# Variants of a minibinder against a PPOX class oxidoreductase

The target is a TIGR03618 family F420-dependent PPOX class oxidoreductase from the Terrabacteria group.

Target sequence: MGMANQRSQVVMSPDEVDTFLTQQRSSTVATMGPNGQVHLVAMWYAWLDGHVWLETKAKSQKVVNLRRDPRMSFLVETGHTYDQLRGVSLEGNGVVVDDEKTVWDVCVNVFERYNAPYTEELRPFVELMAKNRVVVRLDVDRVRSWDHRKLGLDPLELGGSTAAFLD

Starting binder sequence: MTNEELLERIVATLRKMPGEEAIRRMQQFARIMSAQGDIDIEVEVEKNEEGSKMIIEVDFKDEGEYFYYEVEYKN

Predicted starting complex, target first:
Amino acid sequence: MGMANQRSQVVMSPDEVDTFLTQQRSSTVATMGPNGQVHLVAMWYAWLDGHVWLETKAKSQKVVNLRRDPRMSFLVETGHTYDQLRGVSLEGNGVVVDDEKTVWDVCVNVFERYNAPYTEELRPFVELMAKNRVVVRLDVDRVRSWDHRKLGLDPLELGGSTAAFLD
Amino acid sequence: MTNEELLERIVATLRKMPGEEAIRRMQQFARIMSAQGDIDIEVEVEKNEEGSKMIIEVDFKDEGEYFYYEVEYKN
């Protein structure tokens, strides 16, 4: 099984990437700080129109970093045993967008991903979320992915010193 | 629209929902908003045999405004 190239065996199709990003919740986002230091932050995200979007305060450090250097990386991963590791890594540029309609659409998507399906009665909740916000669209240059469930291994037992602390 | 007017619309919406749903939704919403860092929302729930009371505290940290609401639901 995959003896010549197991890495290609685990790569996600575009549909699998779409499903994975639809279902996952927290990401790690990297931007470039002023001294070339990589800045990492954990973020919830929107998955909308084939793009990752982040919503954030207009004056946040992320926005400041991106206006100086637009390079941005995005990682979502899960799994605690080798046979269950999955992830998507996106590399590209973050484009800051402040168009009111786009901000609204992204905020609705975030609301639906993490709170509840949107209905008009819930409009004031999303209005509060969108207050003083801009959004960042990740324009992807490179996708990397892995889904170790494709290896066909029998389930591995969770072990090691950290196992007692996992949910 | 002022922050108070916006929150009053949110609270009015919560009062119209079934209590279990309203509490679940507001607790989740509070977590999302507080993770953003500029608005801190805390939700406490008091339950007894006759119903529930949801206590909502909102702190607009950048603006220095604080609001307090109570919403009651009968079983």

All structures and binding effects described here come from computation, not from measurement.

## 1. Which way does affinity for the target move with N3K?

Downward, by prediction. Asn3, in the binder's first helix, hydrogen-bonds to the target's Lys131, whereas lysine only rests against it. The binder's Phe29 also loses contact with target Phe111. Trading a hydrogen bond for a positive charge beside another lysine probably explains the decline. The starting design remains the parent.

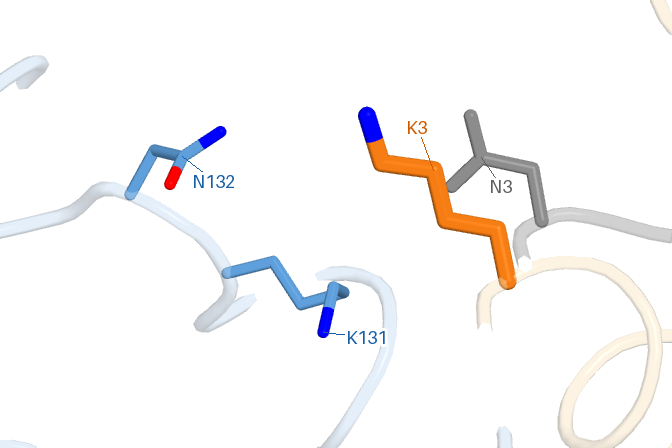
N3K is shown with the old side chain in gray, the new one in orange, and target Lys131 and Asn132 in blue. These views use one predicted model apiece and draw its polar contacts as dashes; a bond that most other predictions lack is treated as absent in the text.

## 2. Is binding lost with M26W+Q36T?

No, predicted binding is preserved. Both substitutions lie in the binder's second helix. Trp26 leans on target Phe125, which methionine only grazes. Thr36 gives up glutamine's hydrogen bond to target Glu55, but bonds to Arg133 and, through its backbone, Lys57. Binder Arg9 also ends up near the like-charged target Arg123. The gains and costs may cancel, and the parent stays.

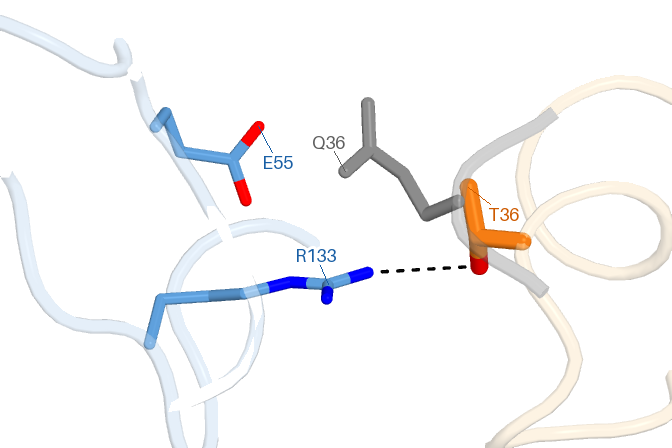
Q36T is shown with target Glu55 and Arg133.

## 3. How would R9E+D62E change the binder's engagement with the target?

It leaves modelled engagement about the same. In the first helix, Glu9 still touches target Pro124 but lacks arginine's salt bridge to Glu127. In a binder loop, Glu62 loses aspartate's bridge to target Lys57, although binder Gln36 gains a backbone hydrogen bond to that lysine. These salt bridges seem to contribute little, and neither substitution is kept.

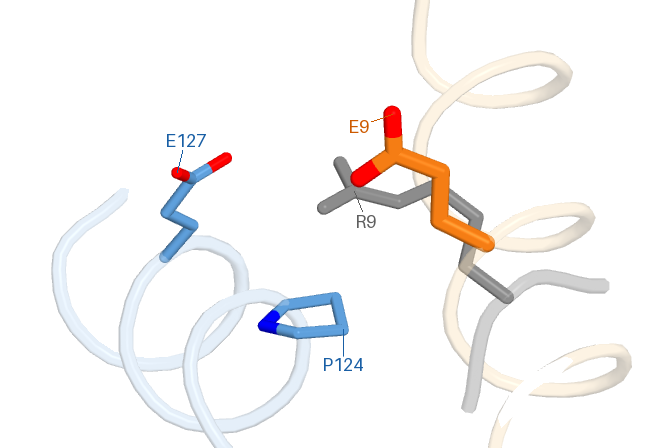
R9E is shown with target Pro124 and Glu127.

## 4. Is R25I positive, negative or null for affinity?

Positive, and by a large predicted margin. Arg25, in the second helix, touches target Ala116 and hydrogen-bonds through its backbone to Asn115. Isoleucine lacks that bond in this model, but keeps Ala116 and adds Phe125, while binder Ile32 gains contact with target Met129. A compact, branched hydrocarbon probably suits this nonpolar patch better than a long, charged side chain. This mutant becomes the parent.

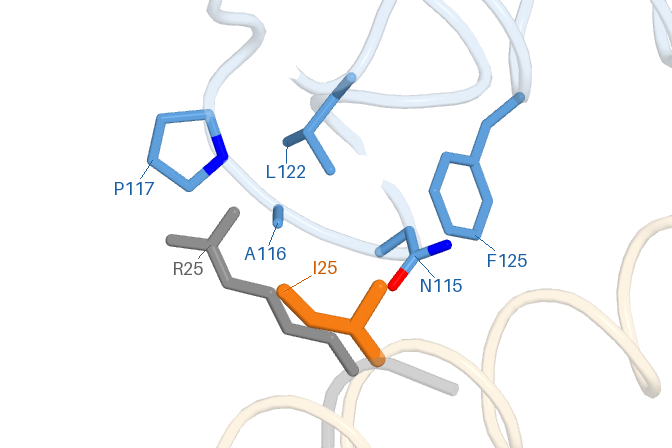
R25I is shown with target Asn115, Ala116, Pro117, Leu122 and Phe125.

## 5. Is binding enhanced in the F29W mutant?

No, computed binding is essentially unaltered. Phe29, in the second helix, sits against target Phe111, Phe125 and Leu128. Tryptophan keeps these, reaches Met129 and hydrogen-bonds to the backbone of Phe125, while binder Gln36 loses its bond to target Glu55. The larger ring's extra contacts bring no evident benefit, so the parent is unchanged.

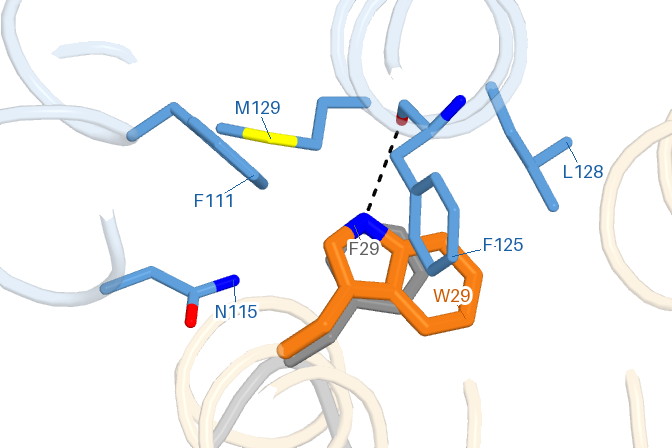
F29W is shown with target Phe111, Asn115, Phe125, Leu128 and Met129.

## 6. Does I32L improve or worsen binding?

Neither; it looks neutral in the prediction. Ile32, in the second helix, lies against target Trp44, Asn115 and Met129. Leucine retains Trp44 and Met129 but lets go of Asn115. The two isomers appear to cover the hydrophobic surface about equally well here, and the parent keeps isoleucine.

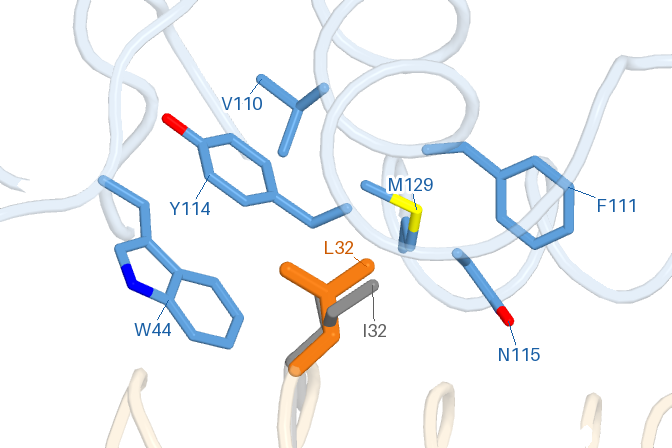
I32L is shown among target residues including Trp44, Asn115 and Met129.

## 7. In which direction does I10V+D62E move affinity?

Nowhere; predicted affinity stays put. In the first helix, the smaller Val10 reaches the same target residues as isoleucine: Pro124, Phe125 and Leu128. The binder's loop residue Asp62 has no stable partner in this parent, while Glu62 forms a salt bridge with target Lys57. That bridge again appears to matter little, and neither substitution is carried forward.

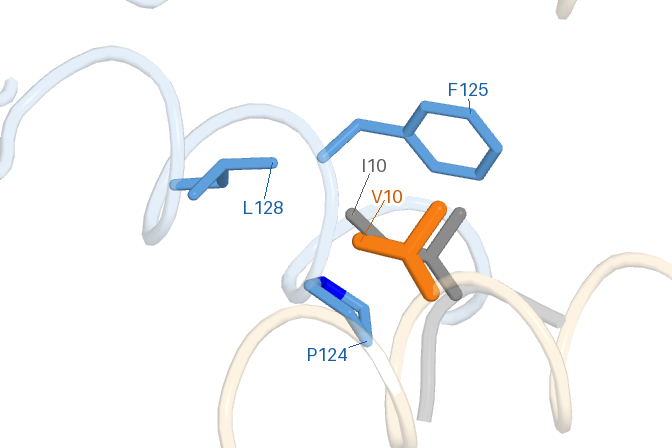
I10V is shown with target Pro124, Phe125 and Leu128.

## 8. Is binding lost with M33V?

No, it is expected to hold. Met33, in the second helix, nestles against target Leu128 and Met129. The shorter valine only brushes Met129 and Arg133, and binder Ile25 loses contact with target Phe125. The contacts do not explain why this thinner packing is tolerated. The parent stays as it is.

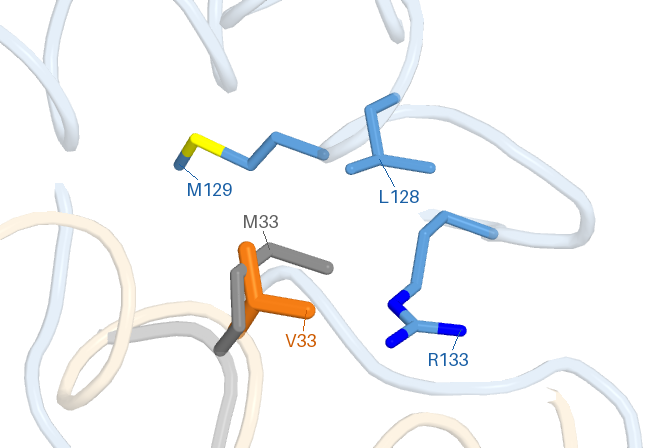
M33V is shown with target Leu128, Met129 and Arg133.

## 9. How would F29T change engagement with the target?

It strengthens predicted engagement. In the second helix, threonine gives up the ring's contacts with target Phe111 and Leu128, keeps Phe125 and adds a hydrogen bond to Asn115. Elsewhere, binder Phe60 gains target Lys131, while Ile32 parts from target Met129 and Gln36 from target Glu55. A small polar side chain that pairs with Asn115 may fit here better than either aromatic ring. F29T joins R25I in the parent.

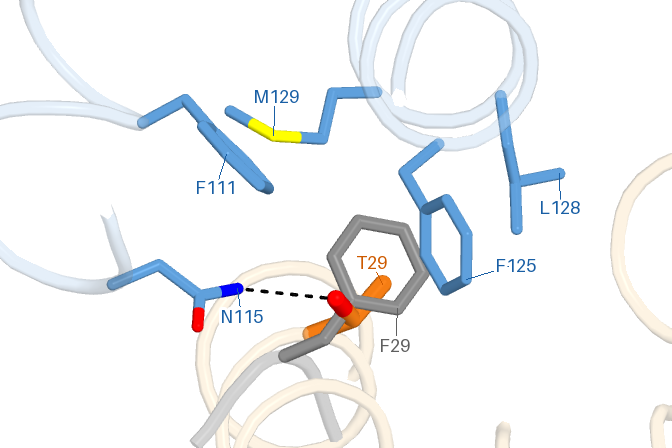
F29T is shown with target Phe111, Asn115, Phe125, Leu128 and Met129.

## 10. Does I25L rate as positive, negative or null for affinity?

Negative, with a large predicted drop. Ile25 touches target Ala116 and Phe125 and, in this parent, makes a backbone hydrogen bond to Asn115. Leucine retains only Phe125. Further along the second helix, binder Gln28 loses its hold on target Trp44, Tyr114 and Asn115. Moving the side chain's branch point seems to unseat this stretch of helix, and Ile25 stays.

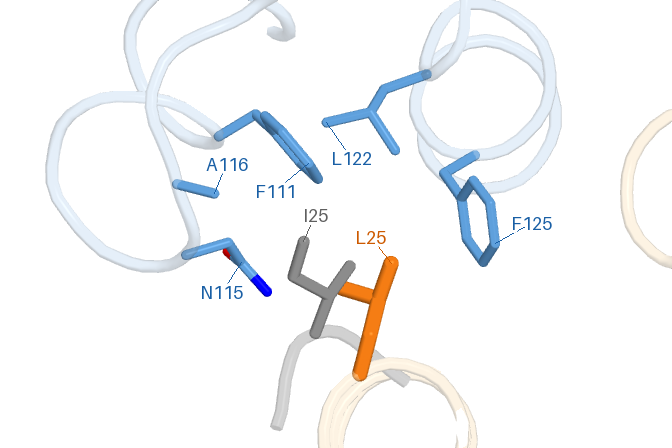
I25L is shown with target Phe111, Asn115, Ala116, Leu122 and Phe125.

## 11. Does Q36D enhance binding to the target?

No, modelled binding is much the same. Gln36, in the second helix, hydrogen-bonds to target Thr56 and the backbones of Glu55 and Lys57. Aspartate still bonds to Thr56 and Lys57 and adds salt bridges to target Lys62 and Arg133, but brings its negative charge close to Glu55. Attraction and repulsion may offset each other. The parent keeps glutamine.

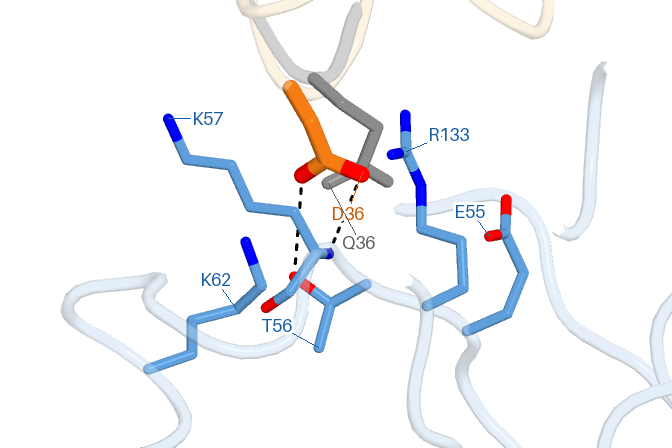
Q36D is shown with target Glu55, Thr56, Lys57, Lys62 and Arg133.

## 12. Does I32L+M33V improve or worsen binding to the target?

It improves binding, according to the prediction. In the second helix, Leu32 keeps isoleucine's contact with target Trp44 and adds Met129. Val33 holds methionine's contacts with target Leu128 and Met129 and gains a backbone hydrogen bond to Arg133. Binder Met26 also settles against target Phe125, suggesting a snugger helix.

Each substitution looks neutral alone, but in a parent carrying Phe29, so the gain could depend on their pairing, on Thr29, or on both. The pair enters the parent.

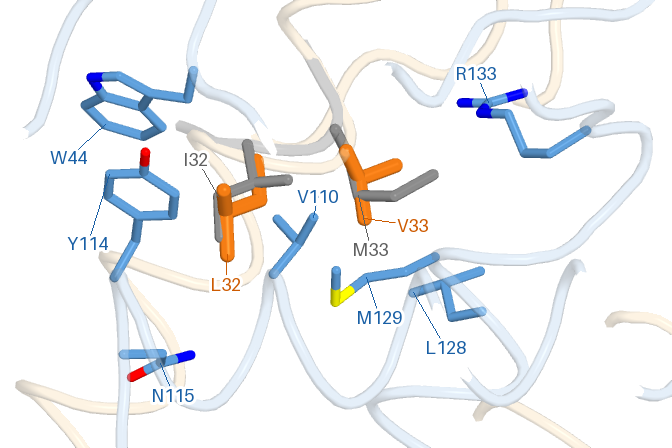
I32L+M33V is shown among target residues including Trp44, Leu128, Met129 and Arg133.

## 13. Which way does affinity move with I25L in this parent?

Downward, as computed. This time leucine keeps the backbone hydrogen bond to target Asn115 and the contact with Phe125, but exchanges Ala116 for Phe111. Binder Arg31 gains contact with target Trp44. Both Leu25 mutants lose Ala116, which suggests that isoleucine's shape is better for spanning that target loop and Phe125. The parent retains Ile25.

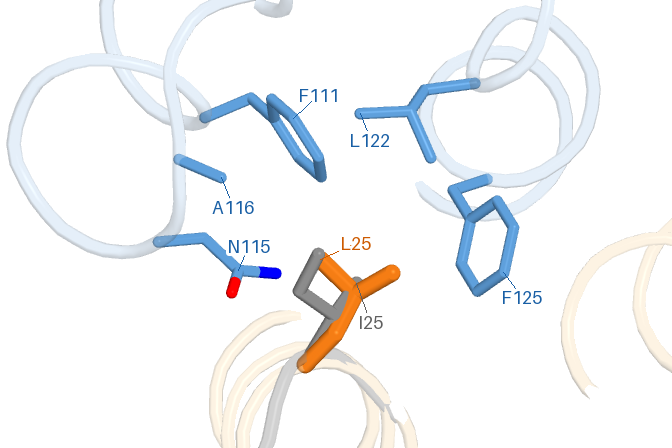
I25L is shown beside target Phe111, Asn115, Ala116, Leu122 and Phe125.

## 14. Is binding lost when this parent takes Q36D?

No, it is predicted to be preserved. As before, aspartate trades glutamine's bond to the backbone of target Glu55 for salt bridges to Lys62 and Arg133, with the like charge of Glu55 nearby. The changes at binder positions 32 and 33 do not appear to shift that balance, and Gln36 stays.

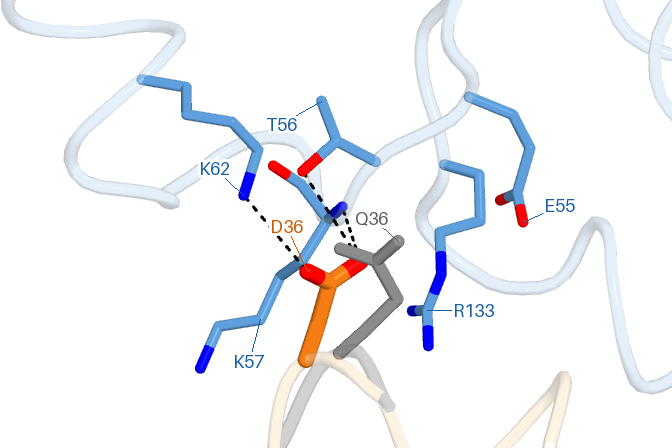
Q36D is shown beside target Glu55, Thr56, Lys57, Lys62 and Arg133.

## 15. What does T29F do to the binder's engagement?

It weakens modelled engagement. Phenylalanine regains target Phe111 and Leu128 but forfeits threonine's hydrogen bond to Asn115. Along the second helix, binder Ile25 and Met26 lose target Phe125 and Gln28 loses target Trp44, though Leu32 gains target Val110. The ring probably makes its own contacts at its neighbors' expense. Thr29 is retained.

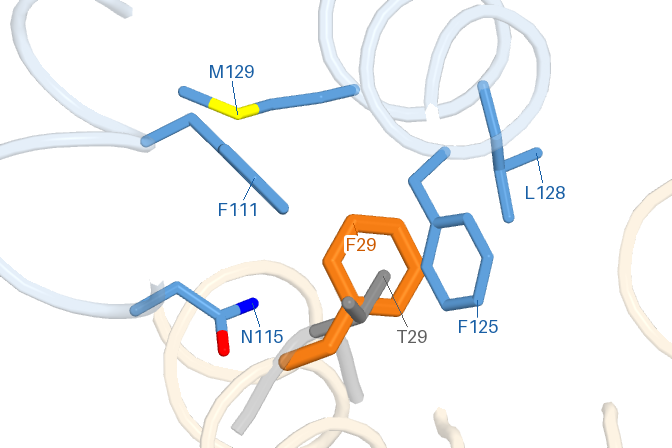
T29F is shown with target Phe111, Asn115, Phe125, Leu128 and Met129.

## 16. Is L6A positive, negative or null for affinity?

Most likely null, going by the prediction. Leu6, in the first helix, lies across target Pro124, Glu127 and Leu128, whereas alanine only skims Pro124. The contacts do not explain why so much packing can be spared. The parent keeps Leu6.

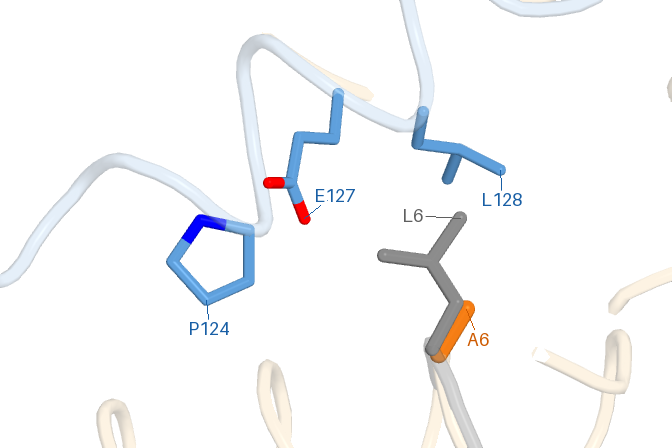
L6A is shown with target Pro124, Glu127 and Leu128.

## What does this target want from a binder?

The best design overall carries R25I+F29T+I32L+M33V. It is predicted to bind far better than the starting design, and its interface is modelled with confidence.

Final binder sequence: MTNEELLERIVATLRKMPGEEAIRIMQQTARLVSAQGDIDIEVEVEKNEEGSKMIIEVDFKDEGEYFYYEVEYKN

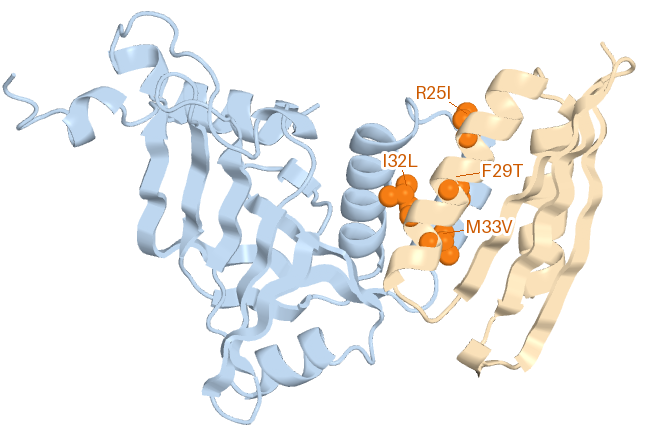
The final complex is shown with the target in pale blue, the binder in pale orange, and side chains that differ from the start as orange spheres.

The predictions favor a pair of helices covering the target's hydrophobic Pro124, Phe125, Leu128 and Met129. The binder's first helix contributes Leu6, Ile10, Thr13 and Leu14, and Phe60 joins from a strand, but all the favorable substitutions lie in the second helix.

There, the models prefer isoleucine at position 25, spanning target Ala116 and Phe125, and a small hydrogen-bonding threonine at 29, facing target Asn115. Alongside Thr29, they favor nonpolar Leu32 and Val33 together, covering target Trp44, Leu128 and Met129. Binder Gln28 and Gln36 supply polar contacts, and position 36 accepts aspartate as well.

The predictions argue against arginine or leucine at binder position 25, an aromatic ring in place of Thr29, and lysine in place of Asn3. Mutants that add or remove salt bridges at positions 9, 36 and 62 leave predicted binding about the same, so the close fit of the second helix appears to matter more than added charge pairs or bulk.